Interviewer: The target is a probable molybdenum cofactor guanylyltransferase from bacteria. Its sequence: MYSDITGIILAGGKSSRMGVNKSFLRLGNQTIIERITDLMNSLFKEVIIITNTPEEYEFLNRSLHKDIYIGYGPLGGIHSGLIYSKTEKNFVISCDVPRMTKEMIEYIVNFQTHKPIVFCQAGGYHQPLVGIYKKKIIVEIEKFLSDNTKTADKSFHHFLKDVNAELIDPKDLPFYKDEIFFNVNNPDDYSLILSEYY

The starting design, an 80-residue minibinder: SEEAIRRTRQAIILVLIKLQKVNHPMRYAGAKYRKAQAEGKATGRVTREFQAEMRALRAIRAGVYRELKVQEDKLARLKQ

Where does it sit?

Designer: Across target helices and loops, from an acidic patch at Glu55, Glu56 and Glu58, past hydrophobic Val20 and Phe24, to the last helix and terminal Tyr198. All structures and binding effects here are computed, not measured. Each variant is compared with the parent sequence, the best design so far.

Interviewer: Take leucine in place of Ala31, which sits on the binder's first helix against target Glu55. A gain or a loss for binding?

Designer: A predicted loss, with no reliable placement of the binder. There may be too little room for leucine beside the acidic patch.

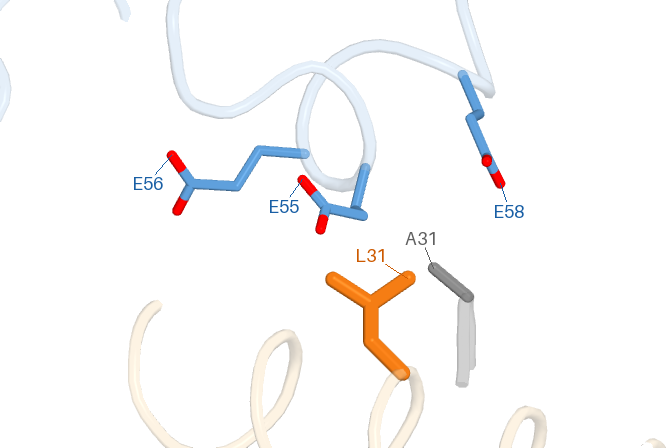
Leucine in place of Ala31 near target Glu55, Glu56 and Glu58, with the old side chain gray, the new orange and target residues blue. In every panel, a dashed line is a polar contact in that particular model; the discussion ignores those that don't recur across predictions.

Interviewer: Binder Gln20 touches target Val20 and Phe24 and hydrogen-bonds to the Asn21 backbone. Is phenylalanine in its place good or bad?

Designer: Bad, in the prediction, and the binder's position becomes uncertain. The ring cannot make that hydrogen bond and may be too bulky.

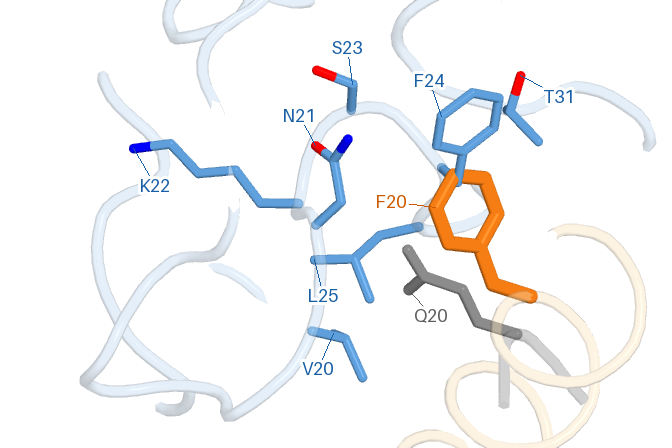
Phenylalanine in place of Gln20, overlaid on the earlier pose, near target Val20, Asn21 and Phe24.

Interviewer: Binder Arg9 meets target Ser195 and hydrogen-bonds to the Tyr198 backbone. Does glutamine in its place favour or disfavour binding?

Designer: It disfavours predicted binding, leaving no dependable pose. Glutamine may be too small to cover that end of the site.

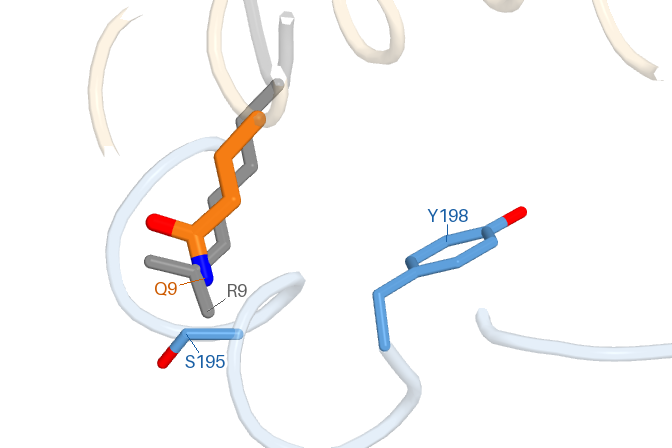
Glutamine in place of Arg9, near target Ser195 and Tyr198.

Interviewer: Does glycine in place of Ile17, which only grazes target Met18, Val20 and Leu25, impair binding?

Designer: Yes, modelled binding is impaired, and the docking is unclear. Such faint contacts hardly explain it, but glycine may destabilize the first helix.

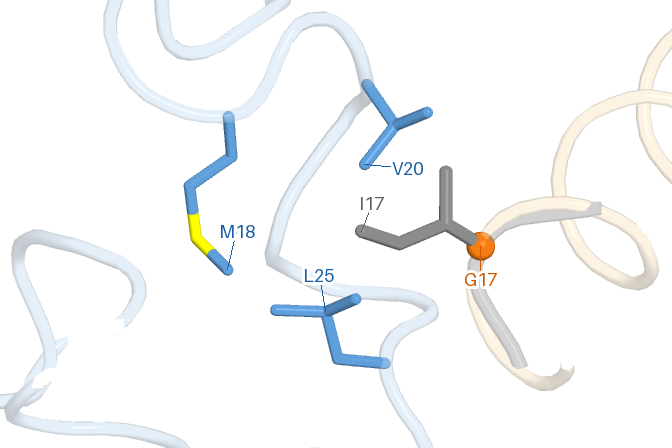
Glycine in place of Ile17, overlaid on the earlier pose, near target Met18, Val20 and Leu25.

Interviewer: Binder Arg27 lies against target Phe24, Glu56 and Phe59, forming a salt bridge with the glutamate. With valine in its place, is binding tighter or looser?

Designer: Looser, as computed, with no trustworthy pose. Valine is short and uncharged, so it presumably gives up both reach and the salt bridge.

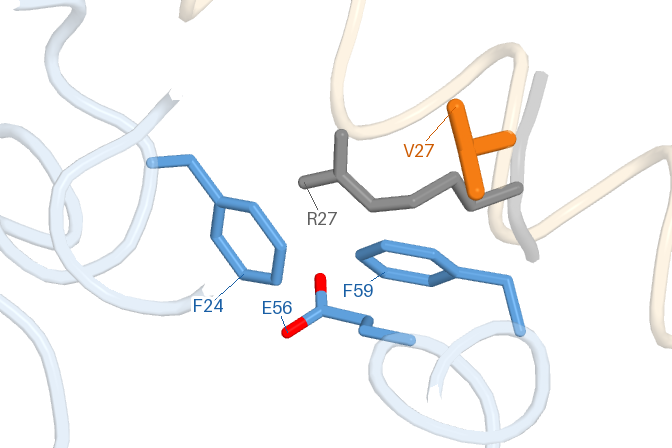
Valine in place of Arg27, near target Phe24, Glu56 and Phe59.

Interviewer: And lysine in place of Arg27, facing those same residues: gain or loss?

Designer: A predicted loss, again without a settled placement. Positive charge alone seems insufficient. Arginine's flat, branched tip may suit both the rings and the carboxylate.

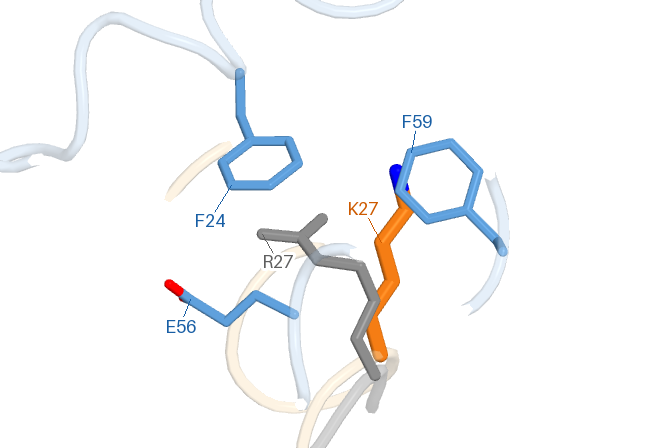
Lysine in place of Arg27, near target Phe24, Glu56 and Phe59.

Interviewer: Binder Ile13 rests on target Tyr190, Ser191 and Leu194. Good or bad: alanine in its place?

Designer: Good, by a large predicted margin, and this becomes the parent sequence. Ala13 keeps Tyr190 and Ser191. Binder Gln10 gains a backbone hydrogen bond with Ser191, and Ile17 settles against target Val20 and Pro187. Binder Leu16 loses its packing with target Arg26, as do His24 and Arg27 with target Glu56. The smaller side chain probably lets the helix seat better, outweighing those losses.

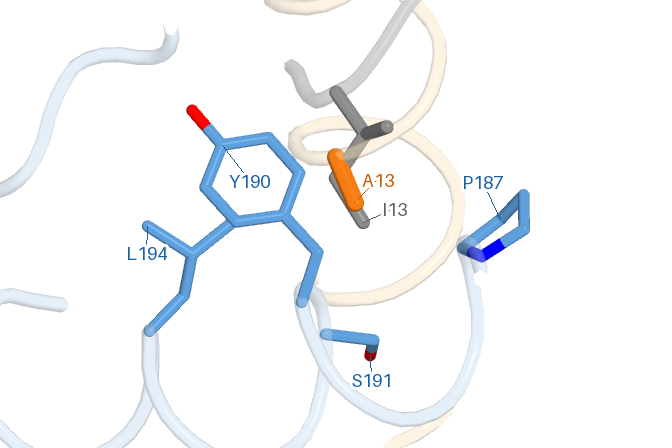
Alanine in place of Ile13, near target Pro187, Tyr190, Ser191 and Leu194.

Interviewer: Consider methionine in place of Ile12, which contacts target Tyr198, together with glutamine in place of Leu19, which brushes target Arg26. Does the pair favour binding?

Designer: It is predicted to disfavour it. Met12 reaches target Leu194 as well as Tyr198, and Gln19 still brushes Arg26, but binder Glu72 loses its hydrogen bond to Tyr198. The fit around that tyrosine may be disturbed, though neither edit can be blamed alone.

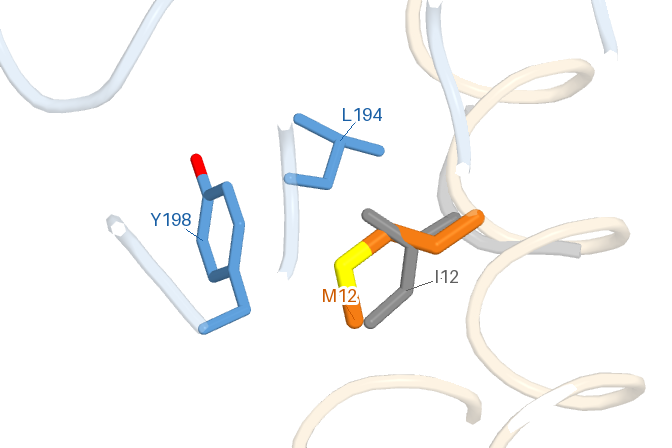
Methionine in place of Ile12, near target Leu194 and Tyr198.

Interviewer: Binder Gln20 now lies against target Val20, Phe24 and Leu25. Does glutamate in its place impair binding?

Designer: No, it improves predicted binding and is carried forward. Glu20 keeps Val20 and Phe24, while binder Arg27 regains its packing against target Glu56. The new charge might help position that arginine, but the contacts don't establish this.

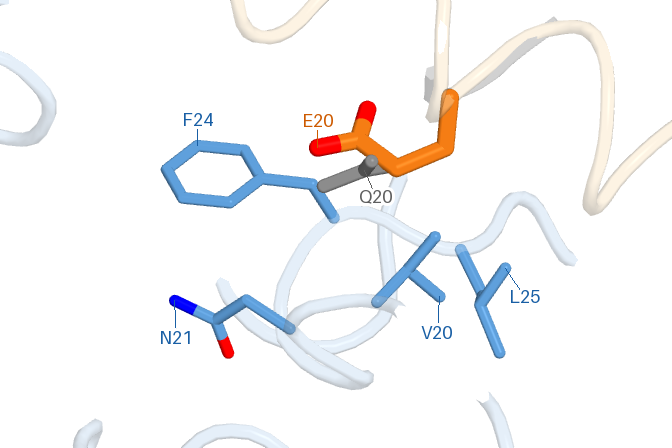
Glutamate in place of Gln20, near target Val20, Phe24 and Leu25.

Interviewer: With glycine in place of Ala31, still against target Glu55, does the variant bind more tightly or more loosely?

Designer: Neither; it is expected to bind about as well, and alanine stays. Glycine makes no lasting contact, so the methyl group apparently contributes little.

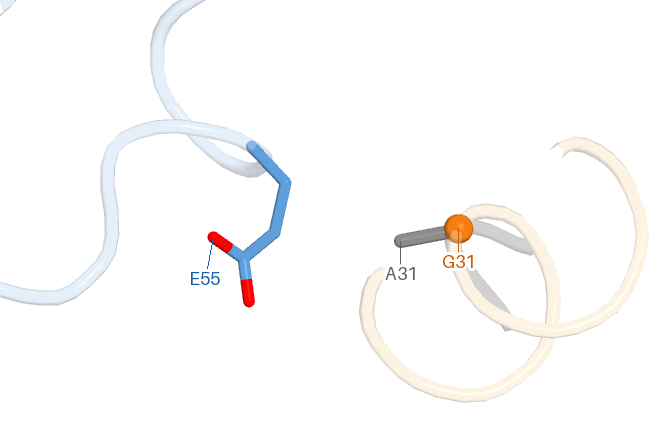
Glycine in place of Ala31, near target Glu55.

Interviewer: On the binder's second helix, Tyr65 skims target Arg26. Is lysine in its place a gain or a loss?

Designer: A wash, by prediction. Lysine finds no stable partner on the target, suggesting a peripheral position.

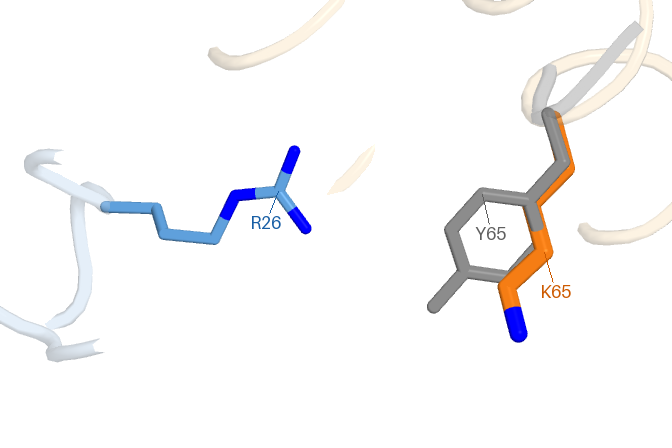
Lysine in place of Tyr65, near target Arg26.

Interviewer: Good or bad: glutamine in place of Tyr65, at that same glancing contact?

Designer: Neither, as modelled. Glutamine also makes no steady contact. Tyrosine stays, though its ring seems to matter little for binding.

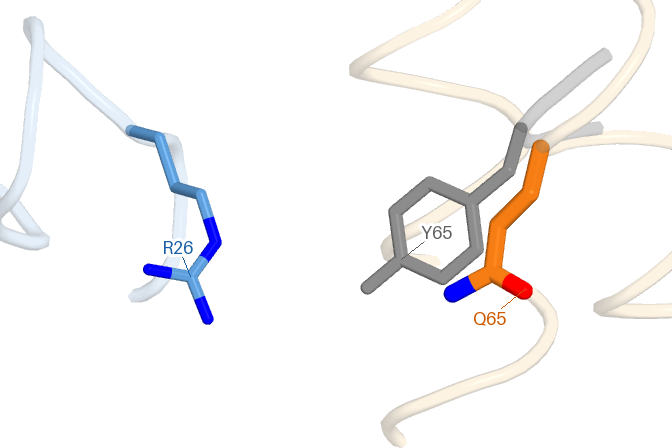
Glutamine in place of Tyr65, near target Arg26.

Interviewer: Now phenylalanine in place of Leu16, with glutamine in place of Arg27. The leucine touches target Tyr190 and Leu194; the arginine touches target Phe24 and salt-bridges to Glu56. Is binding favoured or disfavoured?

Designer: Strongly disfavoured, in the prediction. Phe16 adds target Arg26 and Tyr198, while Gln27 touches Glu56 but loses Phe24 and the salt bridge. A cost from losing arginine would fit the valine and lysine variants, but phenylalanine may also crowd the site. The effects cannot be separated.

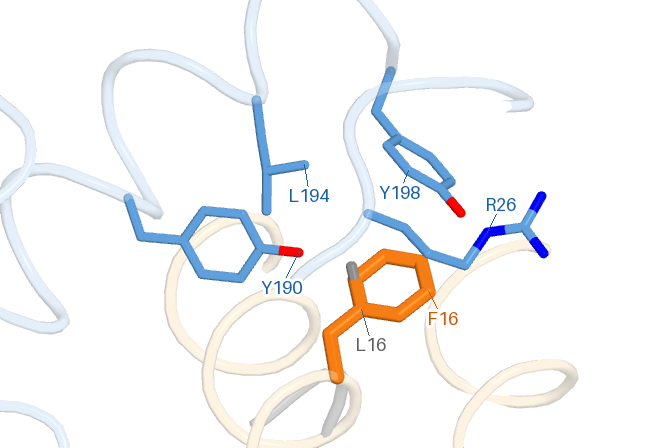
Phenylalanine in place of Leu16, near target Arg26, Tyr190, Leu194 and Tyr198.

Interviewer: Does glycine in place of Glu20, which rests on target Val20 and Phe24, impair binding?

Designer: Yes, computed binding is impaired. Glycine merely grazes Val20, probably leaving that hydrophobic patch uncovered and the helix more flexible.

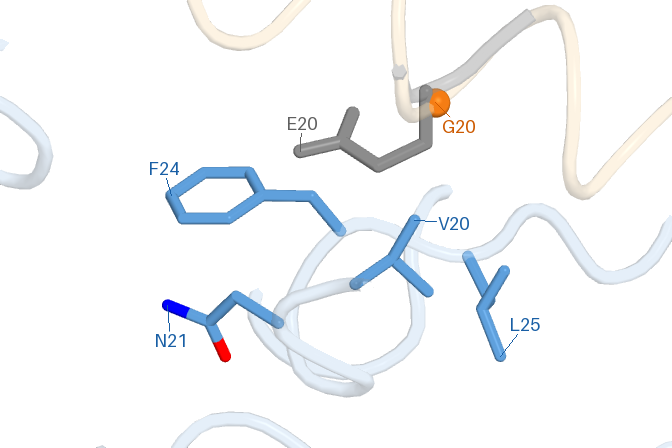
Glycine in place of Glu20, near target Val20 and Phe24.

Interviewer: Binder His24 hydrogen-bonds to target Glu56. With arginine in its place, is binding tighter or looser?

Designer: About the same, as predicted, so histidine stays. Arg24 forms a salt bridge with Glu56, and binder Tyr28 gains packing with target Glu55 and Glu56 and a hydrogen bond to the latter. The cost of drawing these polar groups out of water may cancel the benefit.

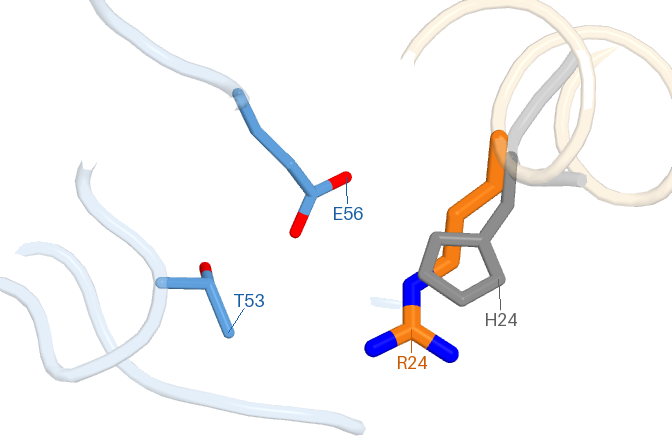
Arginine in place of His24, near target Thr53 and Glu56.

Interviewer: Glu72, on the binder's second helix, touches and hydrogen-bonds to target Tyr198. Is alanine in its place a gain or a loss?

Designer: Neither, by prediction, and the parent sequence stands. Alanine still touches Tyr198, but that hydrogen bond goes, as does the one between binder Gln10 and target Ser191. Both appear dispensable.

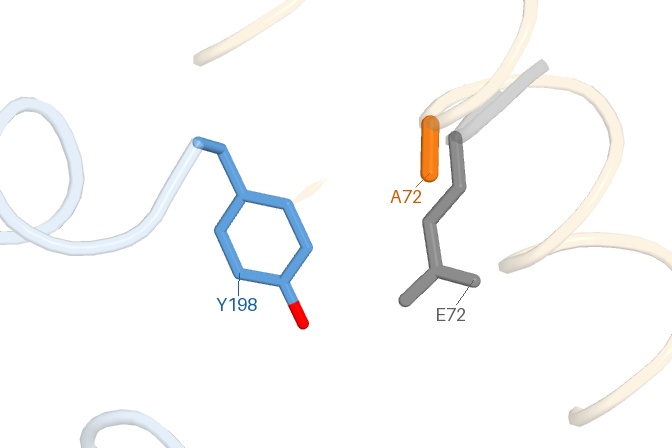
Alanine in place of Glu72, near target Tyr198.

Interviewer: Take tyrosine in place of Arg9 and leucine in place of Tyr28. The arginine meets target Ser195 and bonds to the Tyr198 backbone, while binder Tyr28 has no consistent contact. Good or bad?

Designer: Good for predicted binding, and both edits enter the parent sequence. Tyr9 spreads over target Ser191, Leu194, Ser195 and Tyr198, and Leu28 meets target Glu56. Binder Gln10 loses its bond to Ser191, and binder Lys79 its packing against Tyr198. The ring's broad coverage may help, but either edit could be responsible.

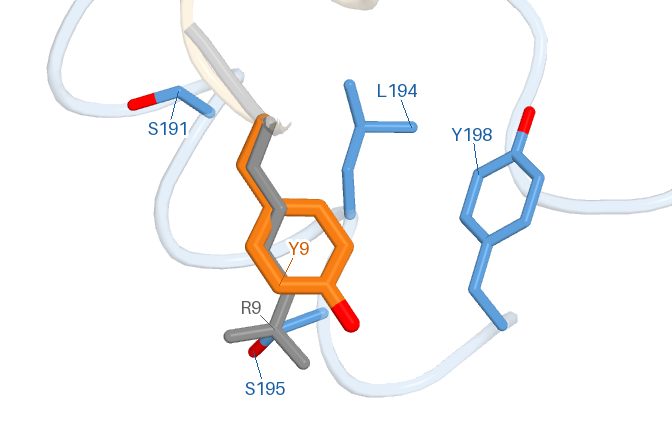
Tyrosine in place of Arg9, near target Ser191, Leu194, Ser195 and Tyr198.

Interviewer: In this parent sequence, His24 still hydrogen-bonds to target Glu56. Does arginine in its place favour or disfavour binding here?

Designer: It does neither, as computed, and is not kept. Arginine lies against Glu56 and forms a salt bridge, but histidine's hydrogen bond seems to serve equally well.

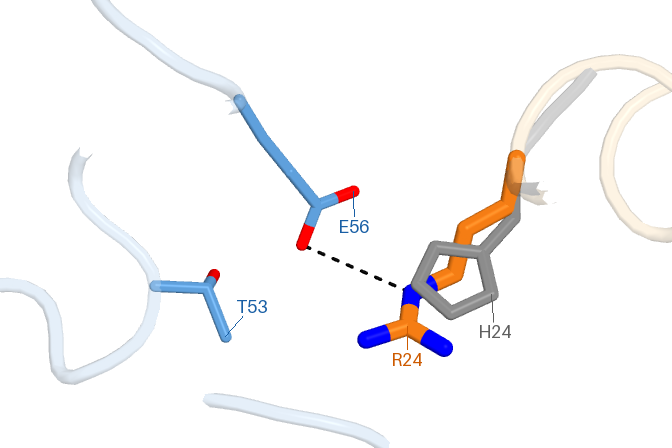
Arginine in place of His24, near target Thr53 and Glu56.

Interviewer: Which design ranks best overall?

Designer: The one with tyrosine in place of Arg9, alanine in place of Ile13, glutamate in place of Gln20 and leucine in place of Tyr28. It is predicted to bind far better than the start, with a confidently modelled interface.

Its sequence: SEEAIRRTYQAIALVLIKLEKVNHPMRLAGAKYRKAQAEGKATGRVTREFQAEMRALRAIRAGVYRELKVQEDKLARLKQ

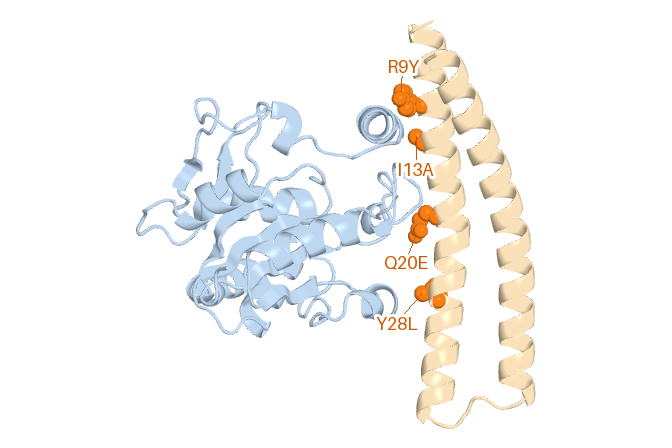
The whole final complex, with the target pale blue, the binder pale orange and side chains that differ from the start as orange spheres.

Interviewer: What does this target want from a binder?

Designer: The predictions favour an interface carried by the binder's first helix. Above all, they favour small alanine over isoleucine at position 13, facing target Tyr190 and Ser191, with hydrophobic Leu16 and Ile17 alongside. They prefer glutamate at 20 against target Val20 and Phe24, despite the like charge of target Glu56 nearby, and arginine at 27 to span Phe24 and Glu56. Tyrosine at 9 and leucine at 28 are supported as a pair.

Binder position 24 accepts histidine or arginine, and 65 and 72 tolerate the replacements tried. The predictions argue against glycine at 17 or 20, phenylalanine at 20, glutamine at 9, bulk at 31 and replacing Arg27. Extra contacts alone do not ensure better predicted binding.